Let's begin with the starting design, a 93-residue helical minibinder, and how it sat on its target, a bacterial histidine triad nucleotide-binding protein.

The target sequence: MKKIYSIFVLILLTITNSWCQSPEYQKKKEDKIEKGSVFTKIINRELDATIVYEDEDIIAFVPNRLQAPVHLLIVPKKEIHTINDVSEEDTLLLGKLFLVAKRLAKEQGISETGYRLSMNINEDAGQSVFHLHMHLLGGEKLGPMVTQKE

The starting binder: SLRERLRRRYGSGPGYRMLAALLDASEFQYEDPAALRRIVAGQRKRLRAGALAGVDRRAIREIIEELRTSPAASPAAAARRREQADIFELLLE

Co-folded model of the target and the binder:
């Protein structure tokens, strides 16, 4: 009974810790949201960027750190922090992100060779900019979707 | 900026946006040279295959010369510019 009870308490602590964002990550997220979106500075032309598409609702540009020979960020101008913060009113906006991605993949010559579209949401996905954005990656054979950590 | 001069000289086509993107990546990503060299190798393949229409080797040589000869604000900035020039030379290999 005491041995089983100790194992059960250890399992519970492990499970609860993996289901919550760390306090350090949550604090960084809150601080970045309070300071405002770096992507909003690009939208307002307060920061320079290589812009590859823009309309009333969406901007796309090249990130400062490339992960692939083609690497673009497709960003709604509306400051939505994560996908968890969207509502039904955002349905057409979210759909439009994929149409812009299709257009940009064609312009970059990767429609047939292939590309990856991804969004990172919160700590386990490594989100570090809390303004919703879609990555478009291609121009080489991409690695696996997830690398297992041991 | 060099990116703005490239835009004015060569327009805003997809090929010259790639050069501007590489300039930005070399400025912000120079501490990871293995990743940056892999990126450049992919861009070199695309350039050779004609996927970056309108980009020519003379424009790339002009970027390299500009990076090597322009005044830098500090010794650290000068060192970064030399590393950027080396990265752009990989496109010509």
């Amino acid at each position: 009974m005491k041995k089983i009870y100790s194992i059960f308490v250890l399992i519970l602590l492990t499970i609860t810790n993996s289901w919550c964002q760390s306090p350090e990550y949550q604090k960084k997220k809150e601080d970045k949201i309070e300071k405002g979106s770096v992507f909003t500075k690009i939208i307002n032309r307060e920061l320079d960027a290589t812009i590859v598409y823009e309309d009333e609702d969406i901007i796309a540009f090249v990130p400062n750190r490339l992960q692939a020979p083609v690497h673009l960020l497709i960003v709604p101008k509306k400051e939505i922090h994560t996908i968890n913060d969207v509502s039904e009113e955002d349905t057409l906006l979210l759909g439009k992100l994929f149409l812009v991605a299709k257009r940009l993949a064609k312009e970059q010559g990767i429609s047939e060779t292939g590309y990856r579209l991804s969004m990172n949401i919160n700590e386990d996905a490594g989100q570090s900019v809390f303004h919703l954005h879609m990555h478009l990656l291609g121009g080489e054979k991409l690695g696996p979707m997830v690398t297992q950590k041991e | 900026s060099l990116r703005e001069r490239l835009r004015r000289r060569y327009g805003s086509g997809p090929g010259y946006r790639m050069l501007a993107a590489l300039l930005d990546a070399s400025e912000f990503q120079y501490e990871d040279p293995a990743a940056l060299r892999r990126i450049v190798a992919g861009q070199r393949k695309r350039l050779r295959a004609g996927a970056l229409a309108g980009v020519d080797r003379r424009a790339i040589r002009e970027i390299i010369e500009e990076l090597r000869t322009s005044p830098a604000a500090s010794p650290a900035a000068a060192a970064r510019r030399r590393e950027q020039a080396d990265i752009f030379e990989l496109l010509l290999e």

Every structure and binding effect I describe was predicted by a model, and none was measured in an experiment.

On the binder's first helix, R3 formed a salt bridge with target D48. Along the second, R17, A21, A25 and F28 lay against target V52, V62, L66 and N64, respectively, and Q29, just beyond, reached target R65 and L66. On the third, I39 covered target L66 through A68, while R38, Q43 and R46 made polar contacts with target E140, P69 and Q108.

Every change was in the binder, and each mutant was compared with the parent sequence, meaning the best design up to that point.

## Mutant 1: Q29F

Binder Q29 rested against target R65 and hydrogen-bonded to the L66 backbone. Swapping in phenylalanine left a far weaker predicted binder, which could not be placed reliably. Phenylalanine's side chain cannot make that hydrogen bond, so I suspect a polar anchor was lost.

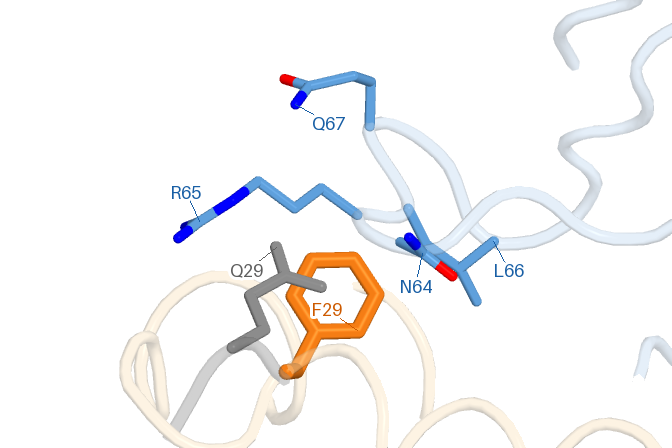
Q29F is shown beside target N64 through Q67, with the old side chain gray, the new one orange and target residues blue. The close-ups each come from a single predicted structure, whose polar contacts are dashed; the discussion ignores those that don't recur across predictions.

## Mutant 2: R3L, A20L, A21G

Binder R3 paired with target D48, A20 grazed T50, and A21 lay against V62. As I read the prediction, these changes were a gain for binding, and this became the parent sequence. L3 had no steady partner, and L20 and G21 made only glancing contact, but binder R7 took up target D48 and T50, while binder P14 met target E107. Perhaps glycine let the helix settle differently, though no change was isolated.

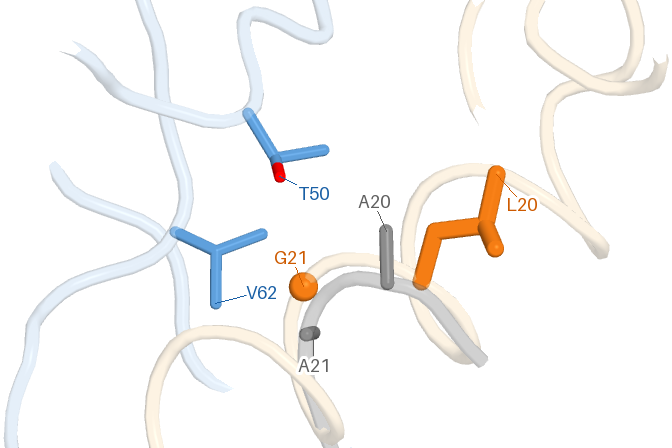
A21G and A20L are shown with target T50 and V62.

## Mutant 3: A25D, Q29E, L52F

Binder A25 nestled against target N64 and L66, Q29 held R65 and L66, and L52 had no steady partner. The binder bearing these changes was predicted to engage far less tightly than the parent sequence. Its position was uncertain, but burying a charge at 25 may have been costly.

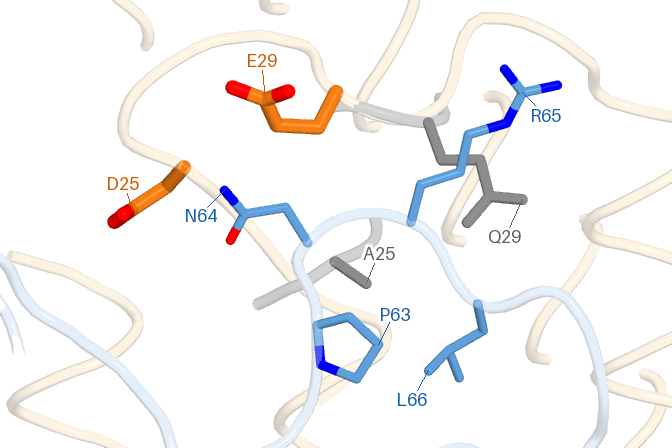
Q29E and A25D appear beside target P63 through L66.

## Mutant 4: A25P, I39F, R46M

Binder A25 and I39 shared target L66, while R46 bonded to the Q108 backbone and touched G139. Against the parent sequence, this set fell far short in computed binding. No dependable arrangement emerged; helix distortion by proline, crowding by phenylalanine and a lost hydrogen bond are all plausible causes.

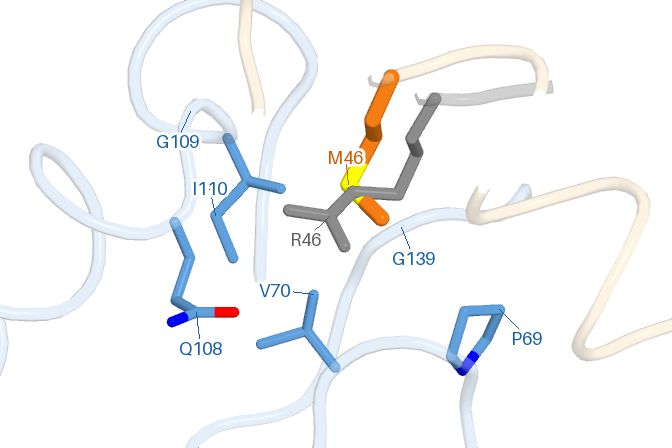
R46M appears with target V70, Q108, I110 and G139.

## Mutant 5: M18A, F28I, R38H

Binder M18 touched target V62, L66 and Q108, F28 met N64 and R65, and R38 paired with E140. This mutant showed sharply reduced predicted binding and no clear placement. It probably gave up both nonpolar packing and a salt bridge, since histidine is shorter than arginine and mostly neutral.

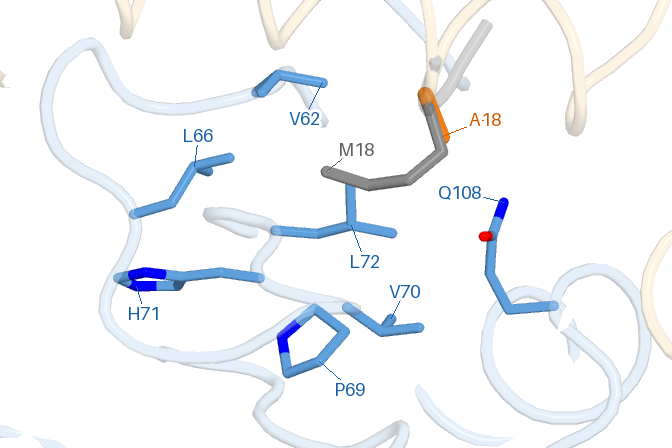
M18A is shown among target V62, L66, H71 and Q108.

## Mutant 6: L20F, A25G, I39M

Binder L20 brushed target T50, A25 touched N64 and L66, and I39 met L66 and A68. These changes rendered the modelled binder far less sticky. Glycine may have loosened the helix at 25, but without a trustworthy structure I cannot assign the loss.

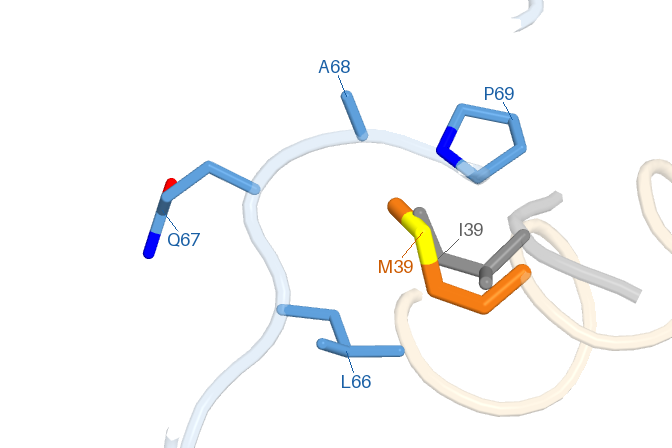
I39M appears beside target L66 through P69.

## Mutant 7: R7L, L20K, A25E

Binder R7 held target D48 and T50, L20 grazed T50, and A25 sat against N64 and L66. Swapping in these three left a much weaker predicted binder. Its placement was unresolved, possibly because a salt bridge disappeared while two nonpolar positions became charged.

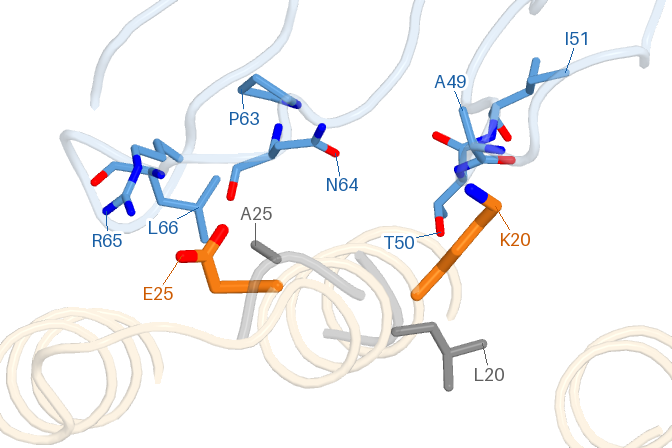
A25E and L20K are overlaid on the parent's pose near target T50, N64 and L66.

## Mutant 8: R17Q

Binder R17 lay against target V52 and bonded to its backbone. The way I see it, glutamine was a predicted gain for binding, and it was carried forward. Q17 still touched V52, added T50 and hydrogen-bonded to Q108. Elsewhere, binder E4, R7 and M18 picked up target D48, A49 and H71. The shorter, neutral amide apparently bridged this surface better.

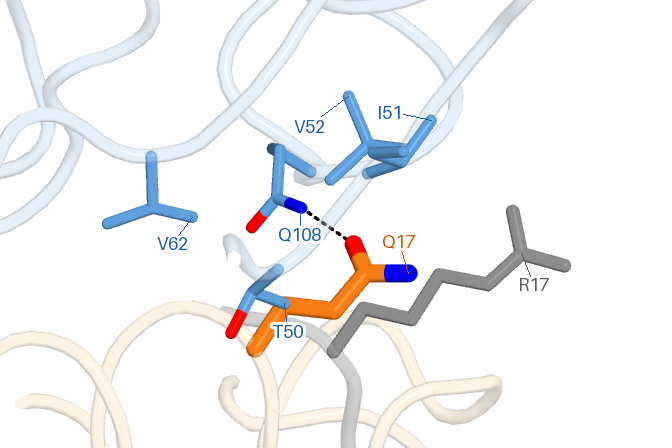
R17Q is shown with target T50, V52 and Q108.

## Mutant 9: G21A, A35K, L52Y

Binder G21 skimmed target V62 and L66, while A35 and L52 had no lasting contacts. This mutant was expected to engage far less tightly than the parent sequence. A21 pressed on V62, K35 bonded to Q67, and Y52 brushed Q108, but binder E4, R7 and P14 lost contacts. The added methyl at 21 might have displaced the helix.

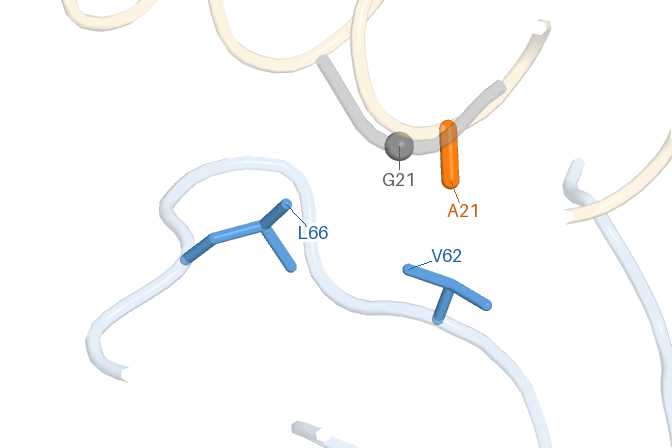
G21A appears with target V62 and L66.

## Mutant 10: I39F, Q43I, R46V

Binder I39 covered target L66 through A68, while Q43 and R46 bonded to the backbones of P69 and Q108. In predicted binding, this set badly underperformed the parent sequence. No convincing complex formed, perhaps because nonpolar side chains could not replace those hydrogen bonds.

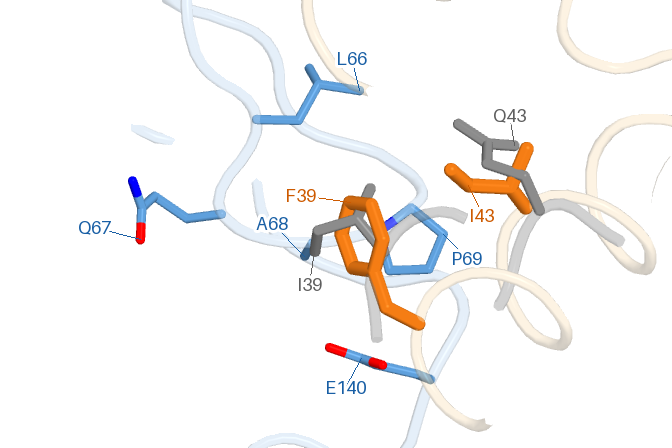
I39F and Q43I are shown near target L66 through P69 and E140.

## Mutant 11: I39M, Q43Y, R46L

The same three binder positions changed, facing target L66 through P69, Q108 and G139. This mutant showed greatly reduced computed binding. M39 spread across L66 through P69, Y43 grazed P69, and L46 met I110, but both hydrogen bonds to the target backbone were gone. Nonpolar contact seemed a poor substitute.

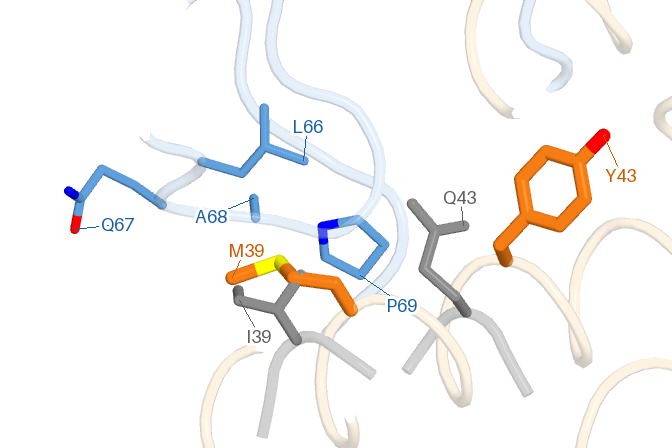
I39M and Q43Y appear beside target L66 through P69.

## Mutant 12: F28H, R38A, R46H

Binder F28 leaned on target R65, R38 held Q67 and E140, and R46 reached Q108 and G139. These changes made the binder far less sticky in the prediction, with no settled position. Losing the reach and charge of both arginines is one likely explanation.

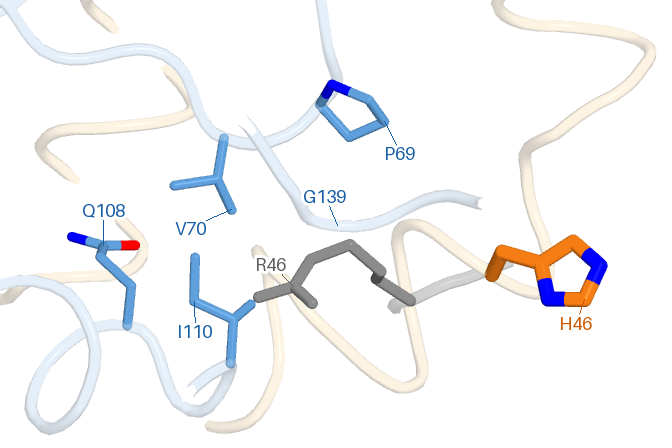
R46H is overlaid on the parent's pose near target V70, Q108 and G139.

## Mutant 13: L22V

Binder L22 only brushed target L66. Swapping in valine left a weaker predicted binder. V22 actually made fuller contact with L66, and binder A25 and R46 gained contacts, but others to target D48, A49 and T50 were lost. Valine suits helices less well and may have shifted the fit.

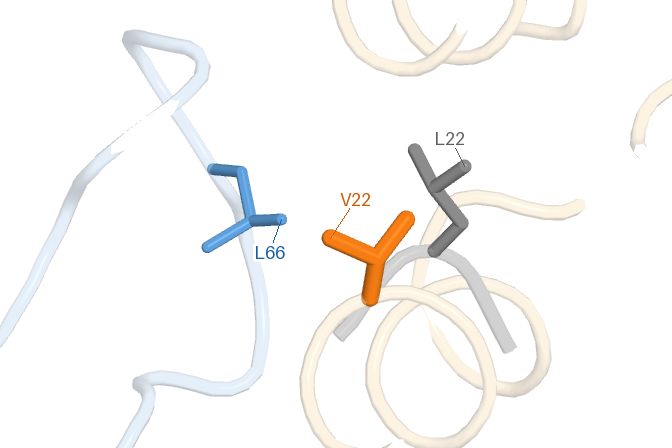
L22V is shown beside target L66.

## Mutant 14: G21L, R46L, A51L

Binder G21 skimmed target V62 and L66, R46 held Q108 and G139, and A51 grazed Q108. I read this set as a large predicted loss for binding. The geometry was uncertain, but leucine could have crowded position 21 and could not replace arginine's hydrogen bond at 46.

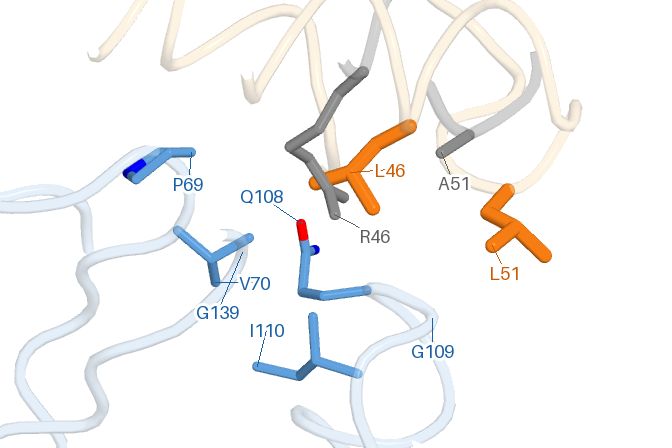
R46L and A51L appear with target Q108, I110 and G139.

## Mutant 15: L3R, A35K, L52Y

None of these binder positions had a steady target partner. The binder bearing the changes was predicted to engage more tightly, and it became the parent sequence. R3 formed a salt bridge with target D48, K35 bonded to Q67, and Y52 brushed P69 and Q108. Binder E4 also no longer sat near the like-charged D48, so better charge pairing may have helped. Mutant 9 shared A35K and L52Y, which suggests that G21A hurt there, L3R helped here, or both.

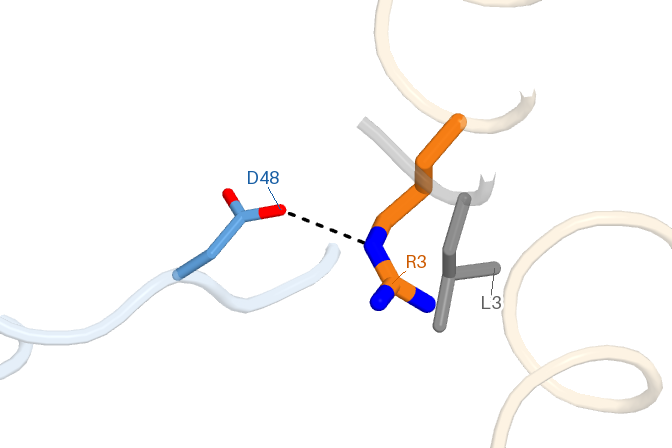
L3R is shown with target D48.

## Mutant 16: R38E

Binder R38 formed a salt bridge with target E140. The glutamate mutant showed much reduced predicted binding. E38 hardly reached E140, and binder F28 and Q29 lost contacts with target R65. Attraction had presumably turned into repulsion.

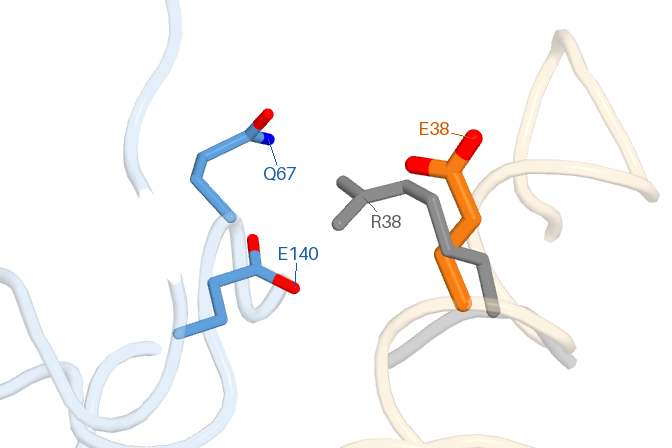
R38E appears with target Q67 and E140.

## Mutant 17: L20E

Binder L20 now rested against target T50. Glutamate rendered the modelled binder far less sticky and left its placement in doubt. A carboxylate probably paid too much to shed water there.

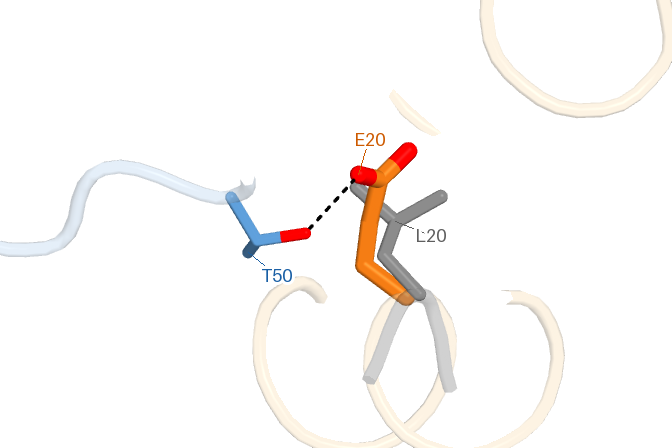
L20E is shown beside target T50.

## Mutant 18: I39F

Binder I39 fitted against target L66, Q67 and A68. Swapping in phenylalanine alone left a far weaker predicted binder, with no reliable complex. The ring was probably too bulky for this loop, which may also have contributed in mutants 4 and 10.

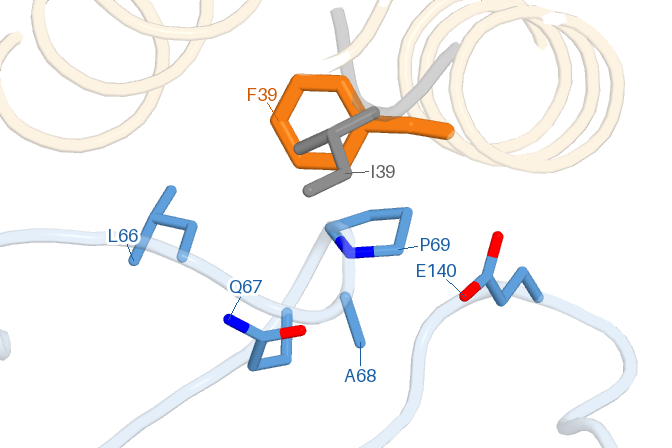
I39F appears near target L66 through P69 and E140.

## What this target wants

The best design overall was mutant 15: SLRERLRRRYGSGPGYQMLLGLLDASEFQYEDPAKLRRIVAGQRKRLRAGAYAGVDRRAIREIIEELRTSPAASPAAAARRREQADIFELLLE

It carried R17Q, A20L, A21G, A35K and L52Y, with R3 restored. Its predicted binding was far better than the start's, and its interface was modelled with confidence.

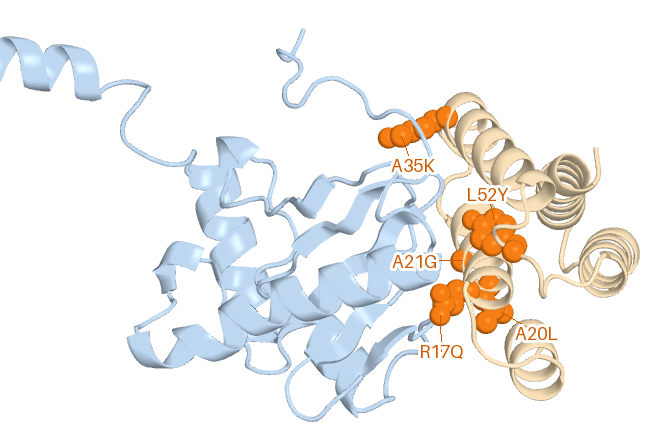
The final complex shows the target in pale blue, the binder in pale orange and side chains differing from the start as orange spheres.

The predictions favor a close fit around the target loop from V62 to P69: alanine at binder position 25, isoleucine at 39 and probably glycine at 21, with leucines at 20 and 22. Around that, they favor glutamines at 17, 29 and 43 for hydrogen bonds, arginines at 3 and 7 facing target D48, R38 facing E140, and R46 reaching the Q108 backbone. Binder M18 and F28 also look worth keeping.

The evidence is cleanest at 17, 20, 22, 29, 38 and 39, which were changed alone; the rest is inferred from combinations. The predictions argue against acids at 20 or 38, phenylalanine at 29 or 39, valine at 22, and trading hydrogen bonds to the target backbone for nonpolar bulk.